# Substitutions in a minibinder against a HicB family protein

Target, a HicB family protein from Hyphomicrobiales: MAKHYVLALLHKEDGAYGISFPDYPGVISGGTTFNDAVNRGANTLVFHLQSLAEDGLEIQLPRDAPEDAIAEMTEEEFANAMPALIEIDFPGKSVRVNVSIEEGLLGQIDNAARMTGESRSAFLARAARERLRA

Starting binder: SKEEKMLKLAEKILKIVKDEEVKEKMEELFELLKEKPPPEYIIAYILALEQIEEAVKEGKANLALFLVKAMIKKQKKVKEKEQ

Here is the predicted structure of the unmutated complex.
């Protein structure tokens, strides 16, 4: 895994704090405090990158020129956002592995993955990450 | 499919939302999402919708409203670029 600093835009609006990432335009998050928004935003981005990797989609590195993202902002966006650089652990390259799993459990895994729109690999990787954090 | 999951999640949120302003904006968002986003946006939108569902269940109407409005703005920009 490689650490990169990613430009984030922080917003405050009516008792909510939002965060977005110009280089990953579909990724948004928020919280009831700035700290909450940043922590949840970072986790959301990491999960998004991991999900792209599990689906075999290309993961783009952030631009090494945050001023370019700022220049793309409208005047309203620029006036209402606080830029921040957030450290993100980008997922490593996927490696094919072979595992043996009891067939009943595998059926439960596949059903659960389908309910959340995940591949089998994505479900297993997410479960392992959650376990490793415990 | 992930698109089906996205739409089902939005519909689930509409069934549980109590705040009228959040409900109105969720209805607007739901209609926008019927015009399929690019594949790279769908994963991010599912994550955003999960956060909206959580905010609604926890009674954090202002956060839910912010996130719904943010998704509306993002999807509208995507549609403008396609035109």
């Amino acid at each position: 895994m490689a650490k990169h600093y990613v430009l984030a835009l922080l917003h405050k609006e009516d008792g909510a704090y939002g965060i977005s990432f110009p280089d990953y335009p579909g990724v948004i998050s928020g919280g009831t405090t700035f700290n909450d928004a940043v922590n949840r935003g970072a986790n959301t981005l990491v999960f998004h990158l991991q999900s792209l990797a599990e689906d075999g989609l290309e993961i783009q590195l952030p631009r090494d020129a945050p001023e370019d993202a700022i220049a793309e902002m409208t005047e309203e966006e620029f006036a209402n956002a606080m830029p921040a650089l957030i450290e993100i652990d980008f997922p490593g390259k996927s490696v094919r592995v072979n595992v043996s799993i009891e067939e009943g459990l595998l059926g439960q895994i596949d059903n659960a993955a389908r309910m959340t729109g995940e591949s089998r690999s994505a479900f297993l990787a997410r479960a392992a990450r959650e376990r490793l954090r415990a | 499919s992930k698109e089906e999951k996205m739409l089902k999640l939005a519909e689930k949120i509409l069934k549980i939302v109590k705040d009228e302003e959040v409900k109105e904006k969720m209805e607007e968002l739901f209609e926008l999402l019927k015009e399929k986003p690019p594949p790279e946006y769908i994963i991010a939108y599912i994550l955003a919708l999960e956060q909206i569902e959580e905010a609604v269940k926890e009674g954090k109407a202002n956060l839910a409203l912010f996130l719904v409005k943010a998704m509306i703005k993002k999807q509208k920009k995507v549609k403008e670029k396609e035109q």

All structures and binding effects below are computational predictions, not measurements.

Variant 1. L67F and K69R altered binder helix 4, where L67 rested on target S29 and K69 grazed target E13. The predicted effect was strongly negative, leaving the starting binder as the working design. No reliable complex emerged, possibly because phenylalanine was too bulky against the target's strand.

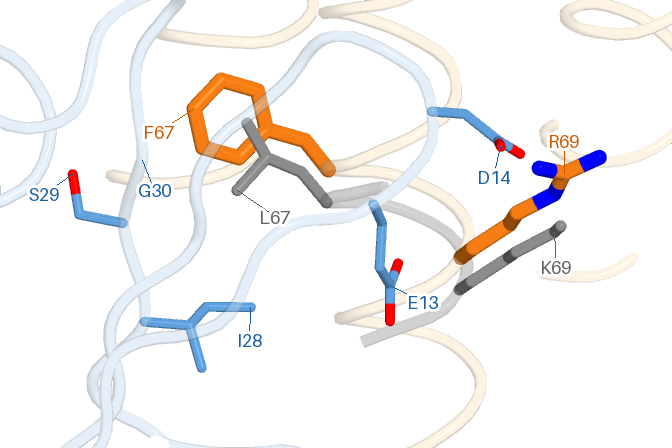
L67F and K69R near target E13, S29 and G30, with old side chains gray, new ones orange and target residues blue. The close-ups each come from a single predicted structure, whose polar contacts are dashed; a bond that most other predictions lack is treated as absent in the text.

Variant 2. K5N, in helix 1, and A70V, in helix 4, replaced residues that only brushed target T116 and I28, respectively. The pair underperformed in silico and was dropped. N5 hydrogen-bonded to the target's R114 backbone and lay against M115 to G117, while V70 packed on I28. These added contacts did not explain the loss.

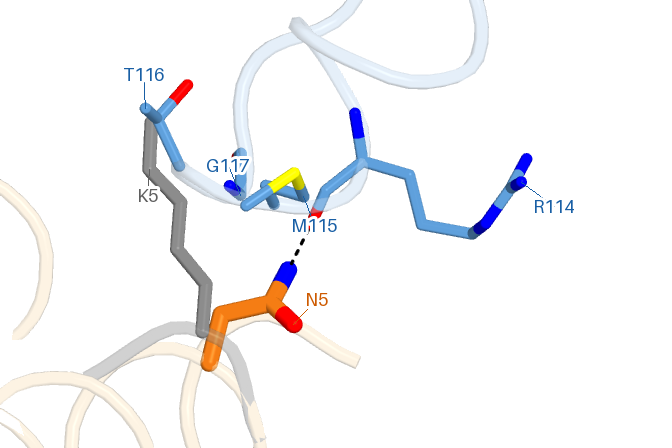
K5N beside target R114 to G117.

Variant 3. K5S changed the same peripheral lysine, and I43S replaced a helix 3 residue lying against target H48, S51 and L52. A predicted gain made this the working design. S5 had no lasting contact, but S43 and the binder's A44 backbone both hydrogen-bonded to target H48, and binder K2 bonded to target S51. A small polar residue may have let helix 3 approach the histidine more closely.

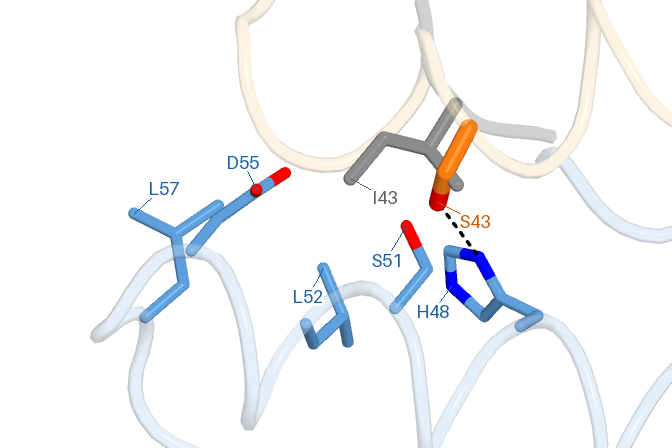
I43S with target H48, S51 and L52.

Variant 4. L63I and F66R changed helix 4, where L63 covered target G30 and G31, and F66 covered H11, E13, A16 and G18. The pair was expected to reduce affinity and was not kept. I63 shifted toward target T32, and R66 formed a salt bridge with E13 but left H11 and A16. The charge pair perhaps could not repay the lost nonpolar packing.

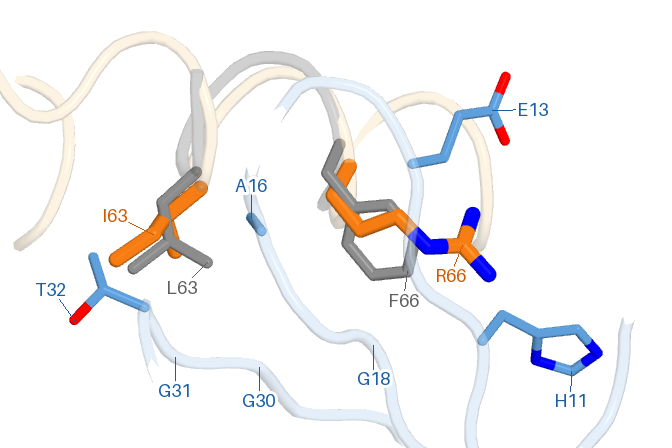
L63I and F66R with target H11, E13, A16, G18 and G30 to T32.

Variant 5. Y41F removed the hydroxyl from a ring resting on the target's P25–G26 loop, and L67F again enlarged the residue over target S29. A large predicted loss followed, and both were discarded. The binding mode was unresolved. Sharing L67F with variant 1 cast suspicion on that substitution, without clearing Y41F.

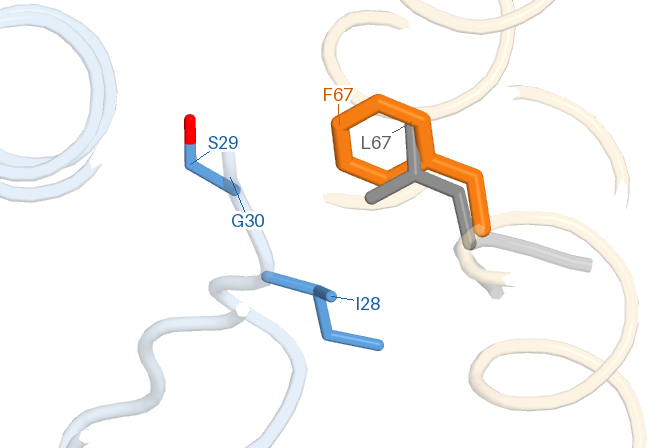
L67F beside target I28, S29 and G30.

Variant 6. K2T replaced a lysine that bonded to target S51 and paired with D55, while A44R enlarged a residue nestled against target G26, V27 and H48. The variant underperformed badly in silico and was set aside. T2 touched target G117 instead. R44 hydrogen-bonded to the target's P25 backbone and H48, but binder S43 lost its bond to H48. Both crowding and the missing salt bridge were plausible causes.

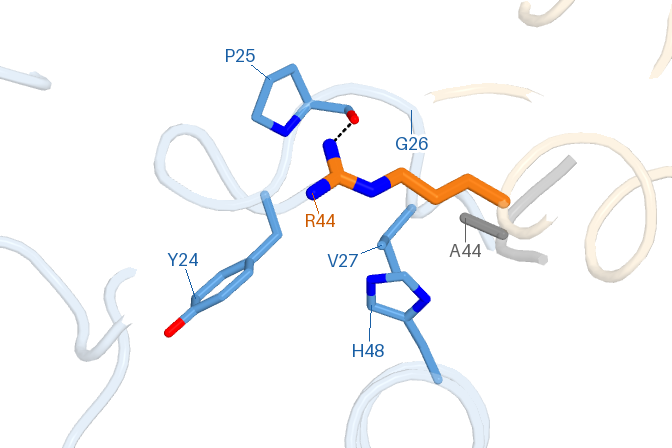
A44R among target P25, G26, V27 and H48.

Variant 7. Y41F, at the target's P25–G26 loop, was paired with Q51K in helix 3. Q51 had hydrogen-bonded to target S29, T44 and the I28 backbone. The predicted effect was strongly negative, so the working design stood. No dependable pose was found. Lysine cannot accept hydrogen bonds as an amide does and may have been repelled by target R40, although Y41F could also have contributed.

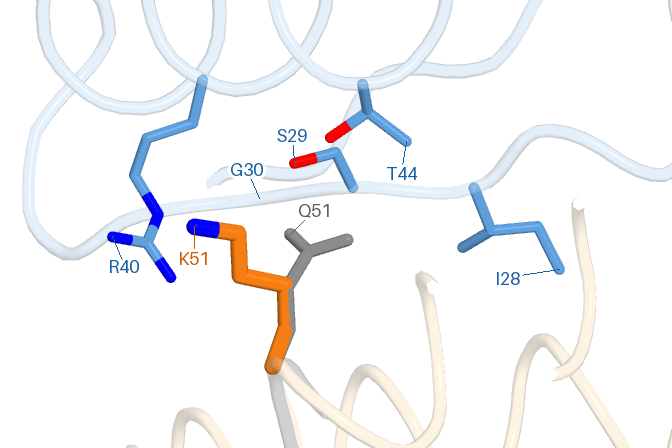
Q51K laid onto the earlier design's pose, with target I28, S29, R40 and T44.

Variant 8. A44E put a carboxylate beside target G26, V27 and H48, and F66W enlarged the ring over target H11, E13, A16 and G18. The pair was expected to reduce affinity sharply and was rejected. E44 bonded to H48 and the G26 backbone, while W66 exchanged A16 for I19. The bonds from binder S43 and K2 to target H48 and S51 disappeared, suggesting that added bulk displaced the binder.

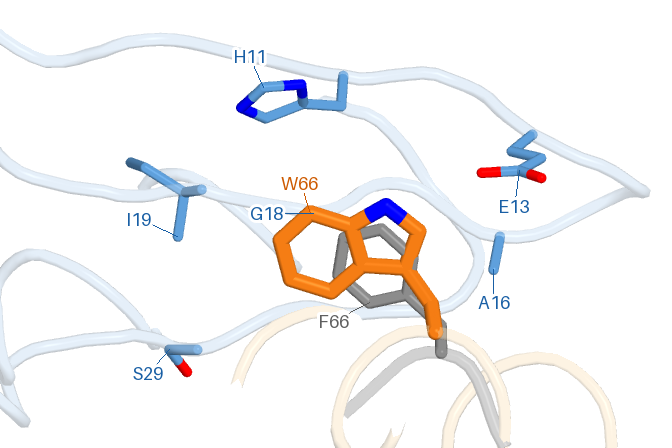
F66W with target H11, E13, A16, G18 and I19.

Variant 9. P39K replaced a helix 3 proline at the fringe of target L57, and A44G removed the methyl group facing target G26, V27 and H48. This variant outperformed the working design in silico and replaced it. K39 remained marginal. G44 gave up its packing but kept the backbone bond to H48, and binder M71 replaced A70 against target I28. Glycine may have allowed a closer fit, though its effect was not separated from that of P39K.

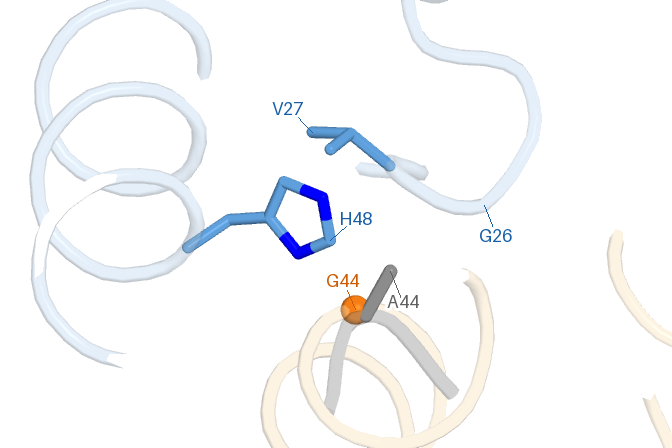
A44G with target G26, V27 and H48.

Variant 10. S43I and G44A restored the starting residues at two positions that hydrogen-bonded to target H48. The result was a predicted loss, so serine and glycine stayed. I43 and A44 regained their packing, but the bonds to H48 vanished, as did that from binder K2 to target S51. This suggested that the site preferred close polar contact to nonpolar bulk.

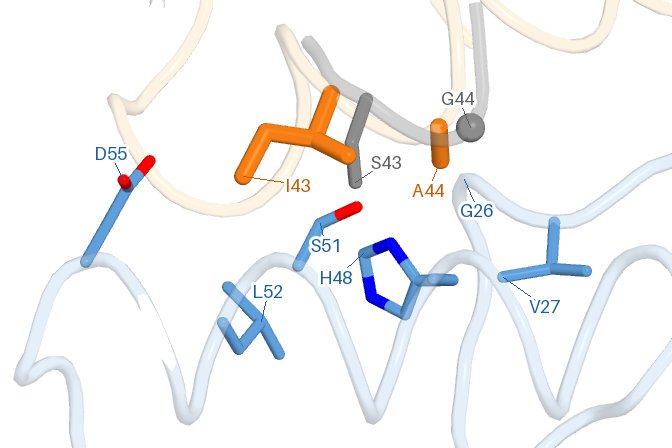
S43I and G44A with target G26, V27, H48, S51 and L52.

Variant 11. L67I changed the residue over target S29, and K74V shortened one lying along target P25 and I28. The predicted effect was positive, and both entered the working design. I67 and binder A70 now packed on I28, while V74 retained P25. Compact hydrophobic side chains probably suited this nonpolar patch.

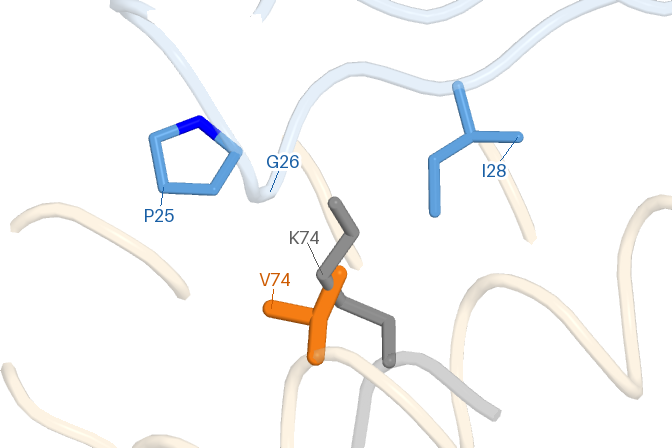
K74V with target P25, G26 and I28.

Variant 12. Y45H, L47P and E54Q altered helix 3. Y45 had touched target G26, L47 had packed against T44, F47 and H48, and E54 had paired with R40. A large predicted loss ruled the set out. The complex could not be modelled with confidence. Proline probably disrupted the helix and its hydrophobic contact, and glutamine could not preserve the salt bridge.

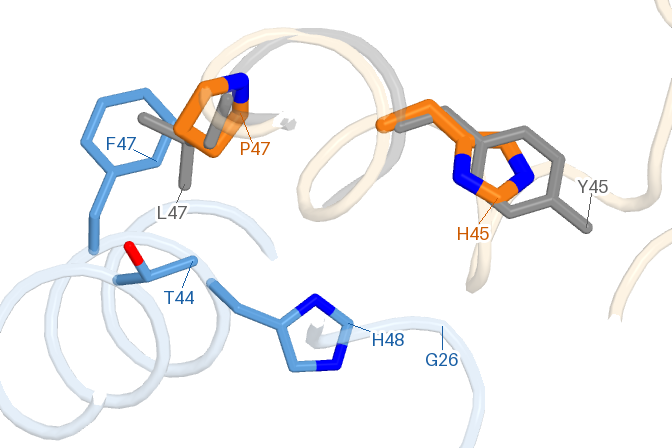
Y45H and L47P with target G26, T44, F47 and H48.

Variant 13. E40D shortened a residue skirting target H48, L52 and L57. It came with N62A, at a residue bonded to the target's D14 backbone, and F66I, over target H11, E13 and G18. The set was expected to enhance affinity and became the working design. D40 and A62 made only glancing contact, but I66 additionally reached target A16 and Y17, and binder K69 formed a salt bridge with target E13. Isoleucine may have fitted the strand surface better, although no substitution was tested alone.

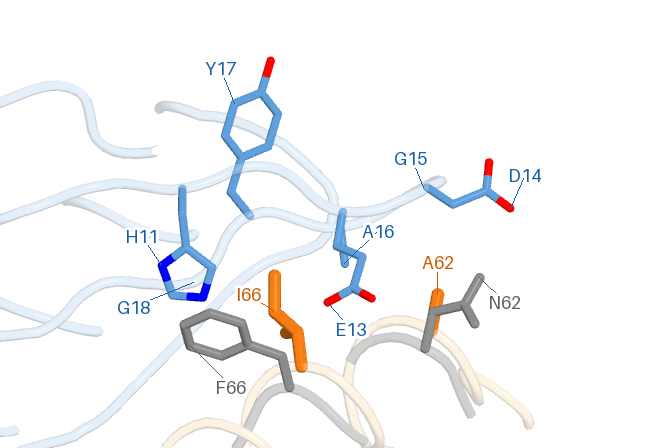
N62A and F66I with target H11 and E13 to G18.

Variant 14. Q51I replaced the amide bonded to target S29 and T44, and I66V trimmed the residue spanning target H11, E13 and A16 to G18. The pair underperformed severely in silico and was not adopted. No credible pose remained. Isoleucine could not supply the hydrogen bonds, and valine may have covered too little surface.

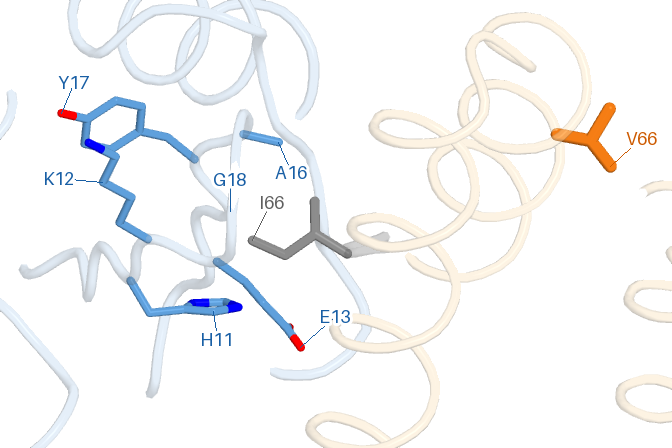
I66V laid onto the earlier design's pose, with target H11 to E13 and A16 to G18.

Variant 15. S43A and E54A removed the groups engaging target H48 and R40, and A62L enlarged a residue at the edge of target D14 to A16. The predicted effect was strongly negative, and none was retained. L62 packed on D14, but binder positions 43 and 44 no longer bonded to H48, and A54 made no stable contact. Binder K60 also lay near target R40, so like-charge repulsion may have compounded the lost polar contacts.

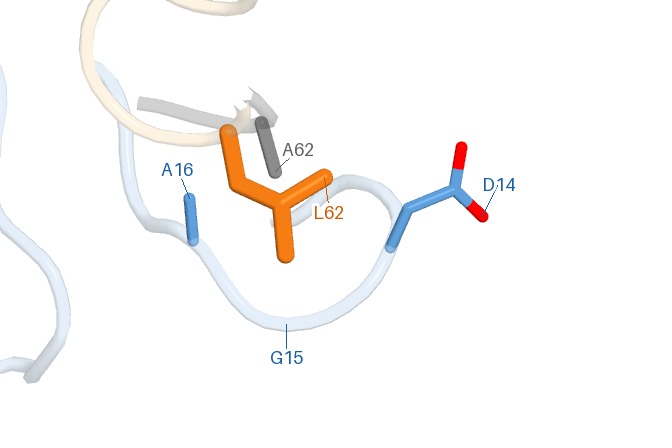
A62L beside target D14, G15 and A16.

Variant 16. S43Q lengthened the partner of target H48, Q51N shortened that of target S29 and T44, and V74F placed a ring against target P25 and I28. The set was expected to reduce affinity greatly and was discarded. Its placement on the target was uncertain. Asparagine may have fallen short of its partners, and the larger residues may have crowded the interface.

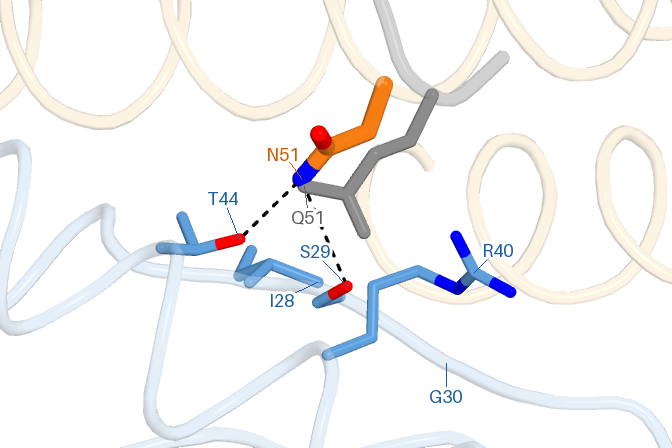
Q51N with target I28, S29, R40 and T44.

The best design was variant 13, which carried K5S, P39K, E40D, S43S-neighbouring A44G, I43S, N62A, F66I, L67I and K74V. It far outperformed the start in silico, with a confidently modelled interface.

Final binder: SKEESMLKLAEKILKIVKDEEVKEKMEELFELLKEKPPKDYISGYILALEQIEEAVKEGKAALALIIVKAMIKVQKKVKEKEQ

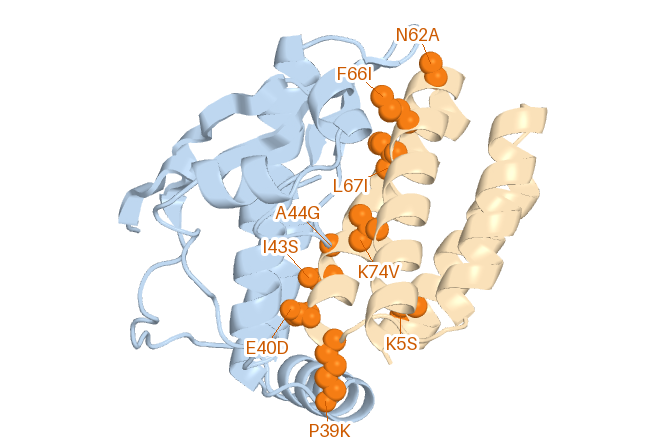
The final complex, with the target pale blue, the binder pale orange and side chains differing from the start as orange spheres.

The predictions favored an interface carried by binder helices 3 and 4, although substitutions came in groups and individual preferences remained inferences. Helix 3 did best with small residues, S43 and G44, bonding to target H48, the hydrophobic L47 against target T44 and F47, and Y41 and Y45 on the target's P25–G26 loop. Q51 bridged target S29 and T44, and every variant replacing it lost a reliable pose.

On helix 4, the predictions favored aliphatic side chains: L63 and I67 along target S29 to T32, I66 over the strands around H11 and G18, and A70, M71 and V74 around I28. Salt bridges joined binder K2, E54, K69 and K77 to target D55, R40, E13 and E77, respectively. Features to avoid, on the same predictions, were bulk at binder positions 43 and 44, phenylalanine at 67 or 74, arginine or tryptophan at 66, proline at 47, and removal of the charges at 2 and 54.